# Mutating a nanobody against an archaeal DUF2283 protein

The target was a DUF2283 domain-containing protein from a Candidatus Bathyarchaeota archaeon.

Target sequence: MIKIDSVVLDAETGKIVVNFTYDLLDGTVEKSSIAVGPLTTRDAVERMVKAAVFKRRVEVNFQDVKQLENSEIESVASL

Starting nanobody, numbered sequentially along the chain: QVQLQESGGGLVAAGGSLRLSCAASGNTFSIVEVGWYRQAPGKERELVASISSDGGTDYADSVKGRFTISRDNAKNTVYLAMASLKPEDTAVYYCAAAAWNDSVTSPYHYDFDEYWGQGTQVTVSS

In silico complex, binder last:
Amino acid sequence: MIKIDSVVLDAETGKIVVNFTYDLLDGTVEKSSIAVGPLTTRDAVERMVKAAVFKRRVEVNFQDVKQLENSEIESVASL
Amino acid sequence: QVQLQESGGGLVAAGGSLRLSCAASGNTFSIVEVGWYRQAPGKERELVASISSDGGTDYADSVKGRFTISRDNAKNTVYLAMASLKPEDTAVYYCAAAAWNDSVTSPYHYDFDEYWGQGTQVTVSS
């Protein structure tokens, strides 16, 4: 679930800034933003927000899986 | 850094067809959206069509059913197939790409860099 909190035109950069809130899979709530070019369409903005959320979820998952480094796991034969 | 090079513009009779190409080079895996825009003399630059890295597409109402955007990932090239061309399609056509900014040190803000080609002229004679 992603909530669009605000959309602002940044006069200094000429970019559209979209602020949004989303949940991680563990229920943690995070806020983020994207900055995009001024001619970016509504549908493209939605896709880019979703891409940012996906990128964050992949990063979080990778850090979790990375905890397996140098660990040992039970052999299938012992089950 | 992304570089974009348009090609395929030219003079064509009304009702004719052209295919524009936008070849991307540099850090192409960072590209999220590629769009074709056009600007006629004295008018604002407008979106014609766009395609996302996940395959989503958009079209301006004025070109729906006549223009098709597509992508060849092996060649890092986006195409605009233009059919049933009209004199009002006459413009300079620009390719633009939105790409991740590589200076992402905070996952709570993503800046997209915007890259533009130099444009290719399409002229549709009546």
């Amino acid at each position: 679930m992603i909530k669009i909190d605000s959309v602002v035109l940044d006069a200094e950069t000429g970019k559209i800034v979209v602020n949004f809130t989303y949940d991680l899979l563990d229920g943690t709530v995070e806020k983020s933003s994207i900055a995009v070019g001024p001619l970016t369409t509504r549908d493209a903005v939605e896709r880019m927000v979703k891409a940012a959320v996906f990128k964050r979820r992949v990063e979080v998952n990778f850090q979790d899986v990375k905890q397996l480094e140098n660990s040992e796991i039970e052999s299938v034969a012992s089950l | 850094q992304v570089q974009l090079q348009e090609s395929g513009g030219g003079l064509v009779a009304a009702g004719g067809s052209l295919r524009l190409s936008c070849a991307a080079s540099g850090n192409t895996f960072s590209i999220v959206e590629v769009g074709w825009y056009r600007q006629a003399p004295g008018k604002e630059r407008e979106l014609v069509a766009s395609i996302s890295s996940d395959g989503g597409t958009d079209y301006a109402d004025s070109v729906k059913g006549r223009f098709t955007i597509s992508r060849d990932n092996a060649k890092n090239t986006v195409y605009l197939a233009m059919a049933s061309l009209k004199p009002e399609d006459t413009a300079v056509y620009y390719c633009a790409a939105a790409a991740w900014n590589d200076s992402v040190t905070s996952p709570y803000h993503y800046d997209f860099d915007e890259y533009w080609g130099q444009g290719t002229q399409v002229t549709v004679s009546s």

Every structure and binding effect here was predicted by computer, and none was measured.

1. The first variant put serine in place of the nanobody's Ala98, glutamate in place of Phe112 and phenylalanine in place of Asp113. In CDR3, Phe112 had rested against target Ile34, Val36 and Met48, while Ala98 and Asp113 only grazed the target. Computed binding went down sharply, and no reliable complex emerged. A charge on that hydrophobic patch was a plausible cause, though the mutations were not separated.

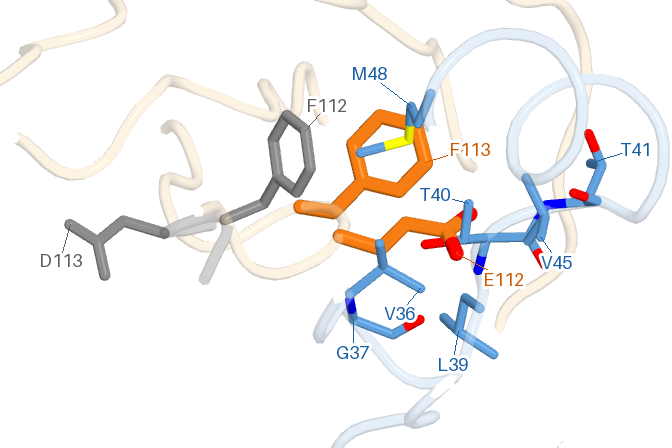
Glu112 and Phe113, overlaid on the parent's pose near target Val36 and Met48, with old side chains gray, new ones orange and target residues blue. The close-ups each come from a single predicted structure, whose polar contacts are dashed; the text goes by what most predictions agree on, which may be fewer bonds.

2. Next came glycine in place of Tyr108 and threonine in place of His109. The backbone of Tyr108 had hydrogen-bonded to target Ser32 and Ser33, and His109 to Ser33. This was a poorer predicted binder, with an uncertain placement. Glycine's flexibility may have loosened the loop where it met the target's strand.

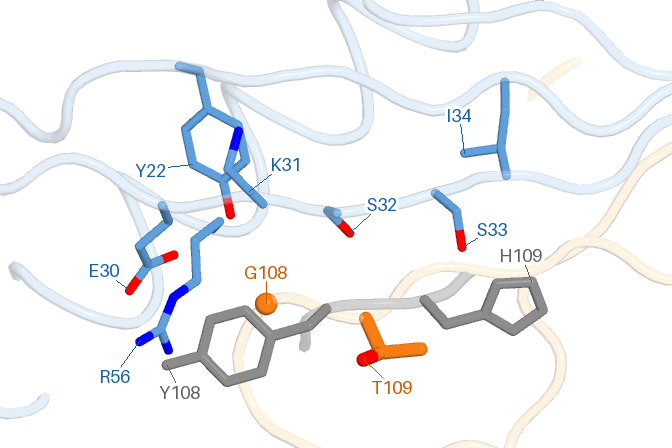
Gly108 and Thr109 near target Ser32 and Ser33.

3. Glutamate went in place of Asp58, a CDR2 residue that formed a salt bridge with target Arg47 and lay against the like-charged Asp43. The mutation was predicted to strengthen binding, and this variant became the parent. Glu58 kept the bridge and, though still near Asp43, now touched and hydrogen-bonded to target Thr41. Its extra reach probably made the difference.

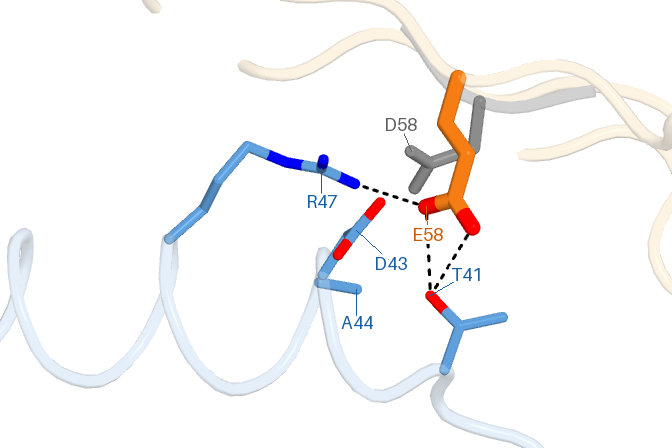
Glu58 among target Thr41, Asp43 and Arg47.

4. This variant had isoleucine in place of Ser50, which hydrogen-bonded to target Arg47, and lysine in place of Phe112 on the hydrophobic patch. The pair was expected to hurt badly, and the nanobody could not be docked with any certainty. Burying a charge at 112 was again a suspect, but isoleucine also removed a hydrogen-bonding hydroxyl.

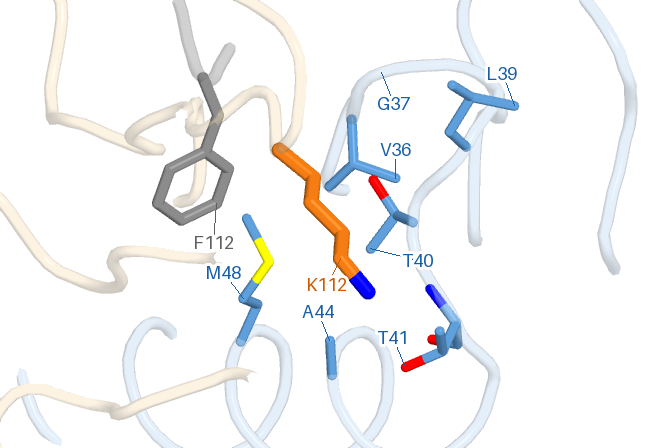
Lys112, overlaid on the parent's pose near target Val36 and Met48.

5. CDR3 received asparagine in place of His109, isoleucine in place of Phe112 and aspartate in place of Glu114, which had leaned on target Gly37. The result was a better predicted binder and the new parent. Asn109 retained the bond to target Ser33, Ile112 still covered Ile34 and Val36, and Asp114 only brushed the surface. The nanobody's Trp100 also reached target Ile34, and its Tyr110 bonded to the backbone of Ala52. The loop may have settled more snugly, though no single mutation could be credited.

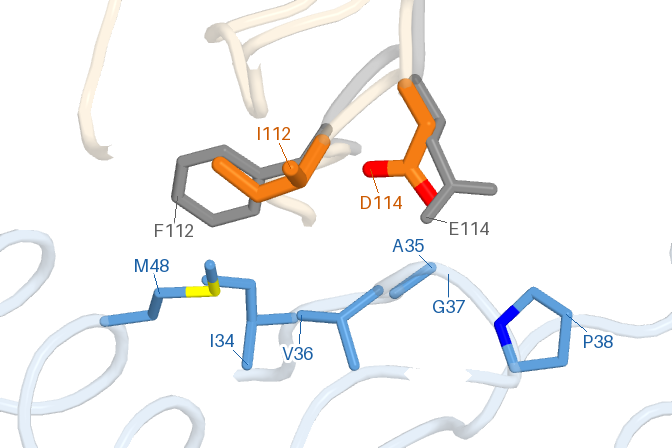
Ile112 and Asp114 beside target Ile34, Val36, Gly37 and Pro38.

6. Glutamine went in place of Glu33, a CDR1 salt-bridge partner of target Arg47, and valine in place of Tyr110. That tyrosine had paired its backbone with target Ser33 and Ala35 while its ring lay against Ile34, Ala52 and Lys55. Predicted affinity fell steeply, leaving no trustworthy arrangement to inspect. Losing the charge, the ring or both could have been responsible.

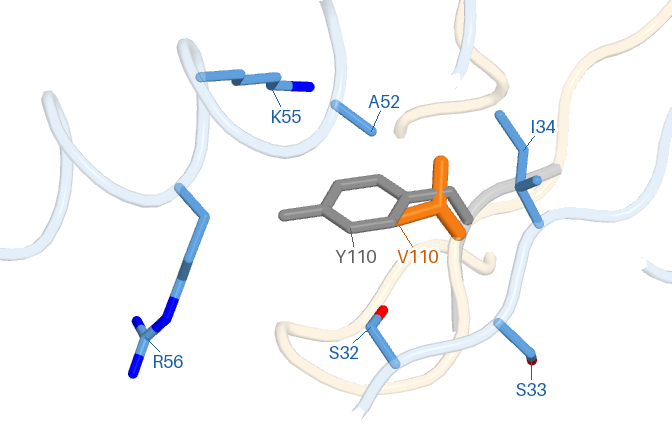
Val110 near target Ile34, Ala52 and Lys55.

7. Asparagine in place of Tyr110, whose ring spanned the target's strand and helix, was tried alone. It was predicted to weaken binding. Asn110 kept the backbone pairing and the Ile34 contact, and added hydrogen bonds to target Ser32 and Ser33, but lost Ala52 and Lys55. New polar bonds to the strand apparently did not make up for letting go of the helix.

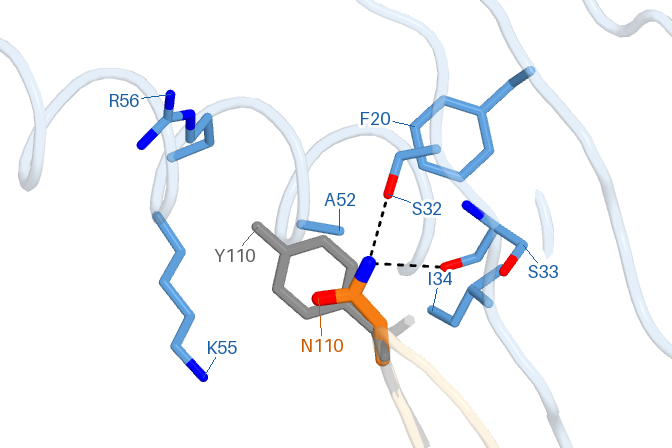
Asn110 with target Ser32, Ser33, Ile34 and Ala52.

8. This variant carried tyrosine in place of Glu58, serine in place of Val104 and proline in place of Tyr108. Glu58 had held target Thr41 and Arg47, Val104 had no lasting contact, and Tyr108 had touched Glu30 and paired with Ser33. Computed binding dropped a long way. Neither Tyr58 nor Ser104 engaged the target, and Pro108 kept only a backbone bond to Ser32. Proline lacks the amide hydrogen used in strand pairing, which may have compounded the lost salt bridge.

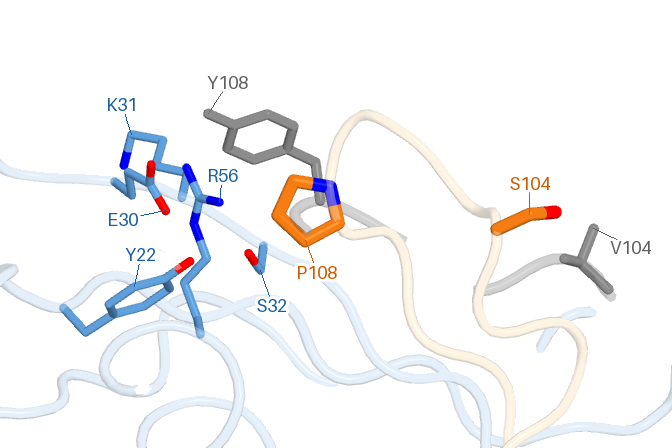
Pro108 and Ser104, with target Glu30, Lys31 and Ser32.

9. Histidine went in place of Tyr110, the ring against target Ile34, Ala52 and Lys55. Predicted binding was essentially unchanged, so the parent stayed. His110 preserved the backbone pairing and still lay on Ile34 and Ala52, although it lost Lys55 and the hydrogen bond to Ala52. Set beside asparagine, this suggested that a ring reaching Ala52 mattered more than those other contacts.

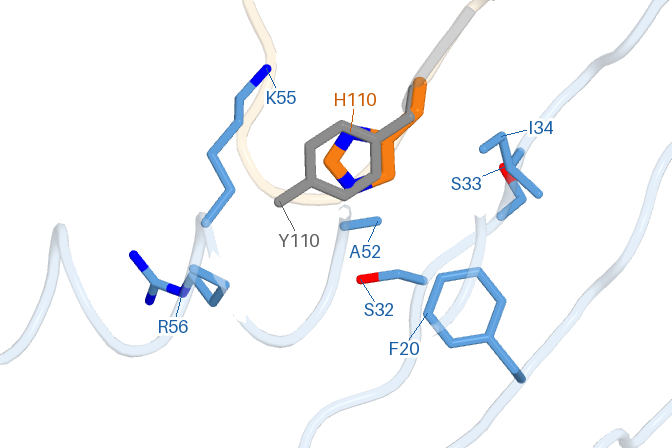
His110 near target Ile34, Ala52 and Lys55.

10. Proline in place of Tyr108 was combined with valine in place of Asn109, both at positions that had hydrogen-bonded to target Ser33. The combination was expected to reduce affinity greatly, and its position on the target was unresolved. Proline could have disrupted the backbone pairing, and valine's side chain could not form hydrogen bonds.

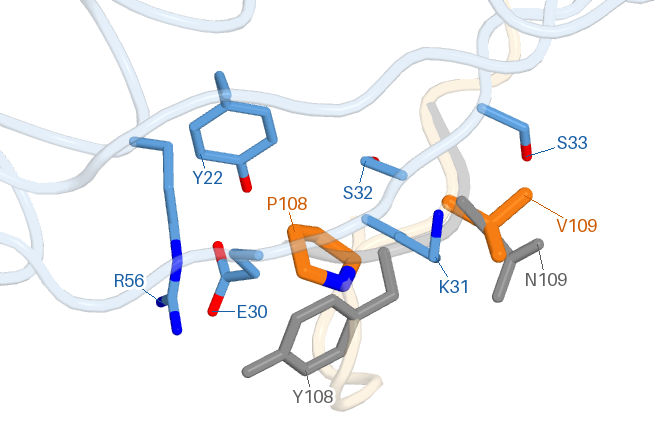
Pro108 and Val109 near target Ser32 and Ser33.

11. Methionine went in place of Glu58, the partner of target Thr41 and Arg47. Computed binding went down. Met58 made no persistent contact, so length alone seemed insufficient. The carboxylate was probably worth keeping, even with the target's Asp43 close by.

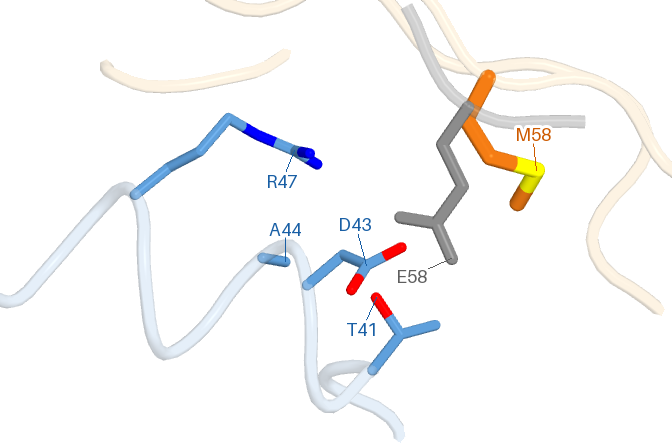
Met58 with target Thr41, Asp43 and Arg47.

12. Isoleucine in place of Thr105, which had no regular contact, came with serine in place of Asp111, which formed a salt bridge with target Lys15. Computed binding held about level, and the parent was kept. Ile105 stayed clear of the target, while Ser111 hydrogen-bonded to Lys15. A neutral polar partner seemed adequate for that lysine.

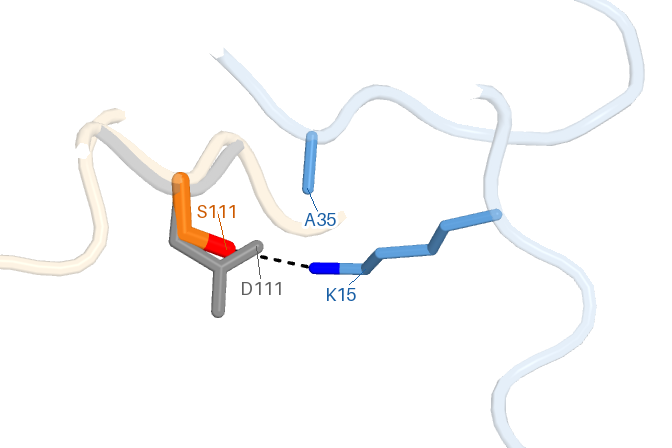
Ser111 beside target Lys15 and Ala35.

13. The next variant had threonine in place of Ser50, by now only grazing target Arg47, and aspartate in place of Tyr108, which touched Glu30 and paired with Ser33. It was a poorer predicted binder. Thr50 behaved much like serine, but Asp108 merely skimmed Ser32 and Ser33, and the nanobody's Glu58 lost its bond to Thr41. A short acid near the target's Glu30 may have unsettled the strand pairing.

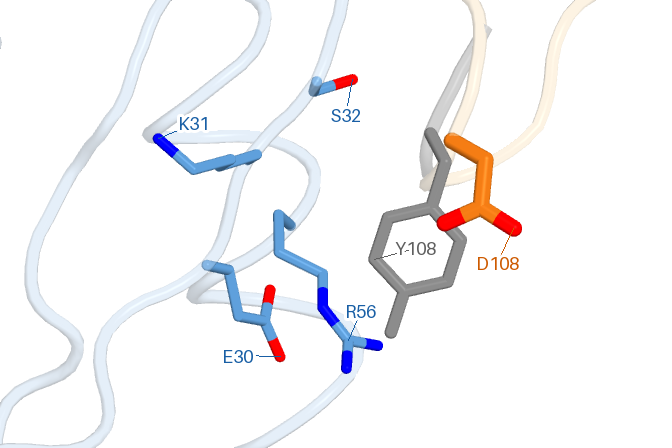
Asp108 near target Glu30 and Ser32.

14. Serine went in place of Phe29, a CDR1 residue with no stable contact, and glutamate in place of Asp111, the partner of target Lys15. Together they were expected to enhance affinity, and the variant became the parent. Glu111 kept the salt bridge and also lay against Lys15 and Ala35, while the nanobody's Tyr108 gained contacts with target Asp10, Val17 and Ser33. The longer acid was the likelier contributor, since Ser29 stayed off the target, but it was not tested alone.

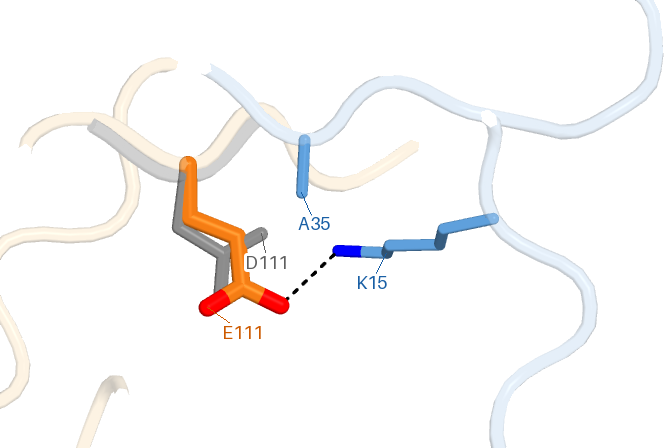
Glu111 beside target Lys15 and Ala35.

15. Isoleucine in place of Thr28 was paired with arginine in place of Pro107. Neither old residue consistently touched the target in this parent. The pair was expected to make little difference and was not carried forward. Ile28 found no partner, whereas Arg107 formed salt bridges with target Asp10 and Glu12, a gain that did not show in the outcome.

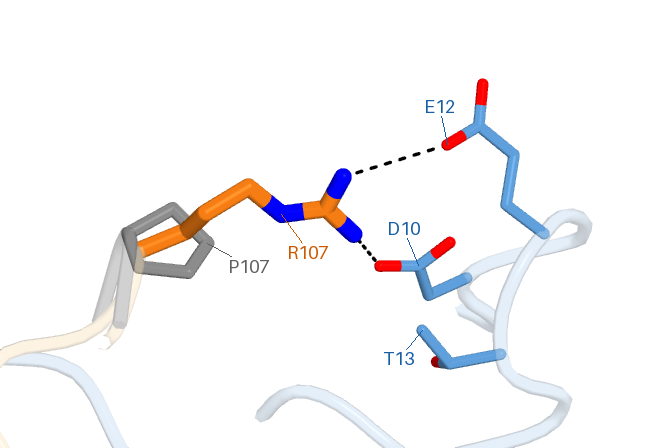
Arg107 with target Asp10, Glu12 and Thr13.

16. Valine went in place of Ala98, at the edge of target Met48, and lysine in place of Ile112, which in this parent covered Ile34, Val36 and Met48. This was a far poorer predicted binder, with no dependable binding geometry. Every variant with a charge at 112 had now lost heavily, suggesting a need for a nonpolar residue, though each also carried other mutations.

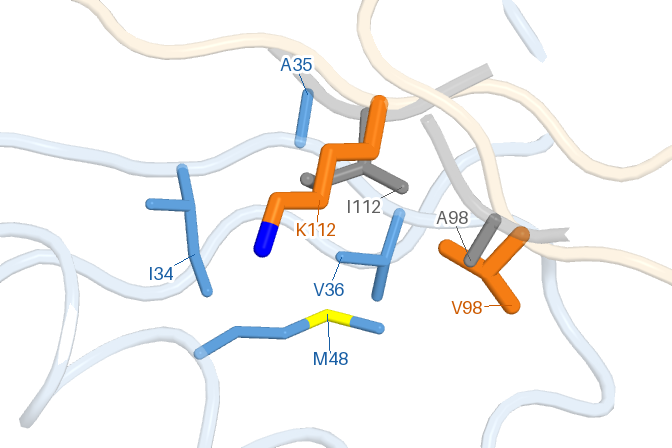
Lys112 and Val98 near target Ile34, Val36 and Met48.

17. Arginine in place of Pro107, which had no sustained contact, was tried on its own. Predicted affinity again stayed about the same, and the parent remained. The salt bridges to target Asp10 and Glu12 returned, while the nanobody's Glu111 slipped off Ala35. Surface ion pairs may barely repay the cost of shedding water and fixing a flexible side chain.

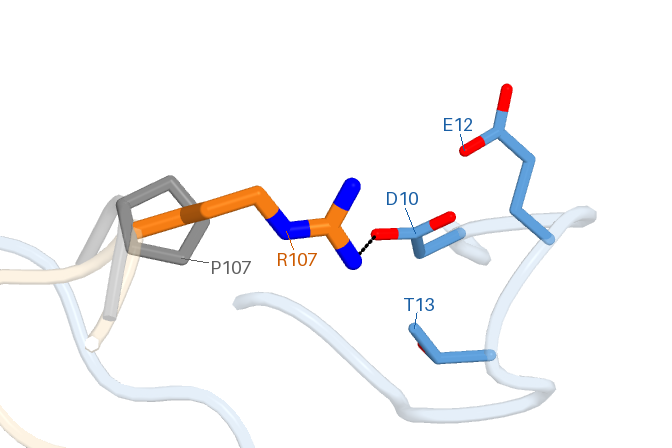
Arg107 near target Asp10 and Glu12.

The best design was variant 14, carrying Ser29, Glu58, Asn109, Glu111, Ile112 and Asp114. It was a far better predicted binder than the starting nanobody, with a confidently modelled interface.

Final sequence: QVQLQESGGGLVAAGGSLRLSCAASGNTSSIVEVGWYRQAPGKERELVASISSDGGTEYADSVKGRFTISRDNAKNTVYLAMASLKPEDTAVYYCAAAAWNDSVTSPYNYEIDDYWGQGTQVTVSS

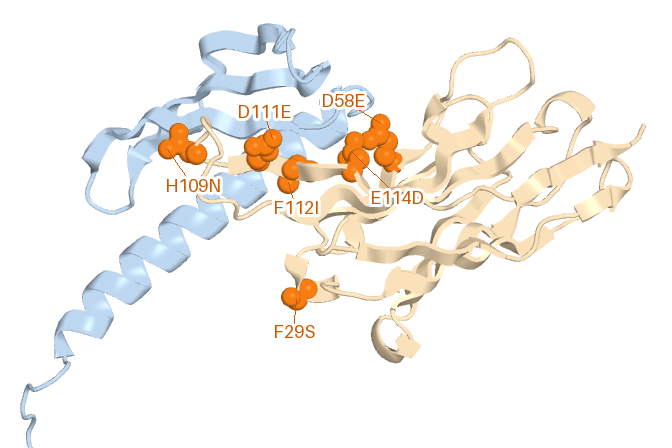
The final complex, with the target pale blue, the nanobody pale orange and the mutated side chains as orange spheres.

The predictions favored a CDR3 whose backbone, from 109 to 112, paired with the target's strand at Ser33 and Ala35. Along it, they favored tyrosine at 108, a hydrogen-bonding residue such as asparagine at 109, a ring at 110 reaching target Ala52, glutamate at 111 beside Lys15, and a hydrophobic side chain at 112 over Ile34, Val36 and Met48. Outside the loop, glutamate was preferred at 58, where it reached both Thr41 and Arg47 of the target. The nanobody's Glu33 also paired with Arg47, and its Trp100 lay against the helix, though neither was mutated alone.

The predictions argued against asparagine at 110 and an uncharged hydrophobic residue at 58. On evidence from combined mutations, they also disfavored a charge at 112, valine at 110, and proline, glycine or aspartate at 108. Extra salt bridges from position 107 brought no computed benefit.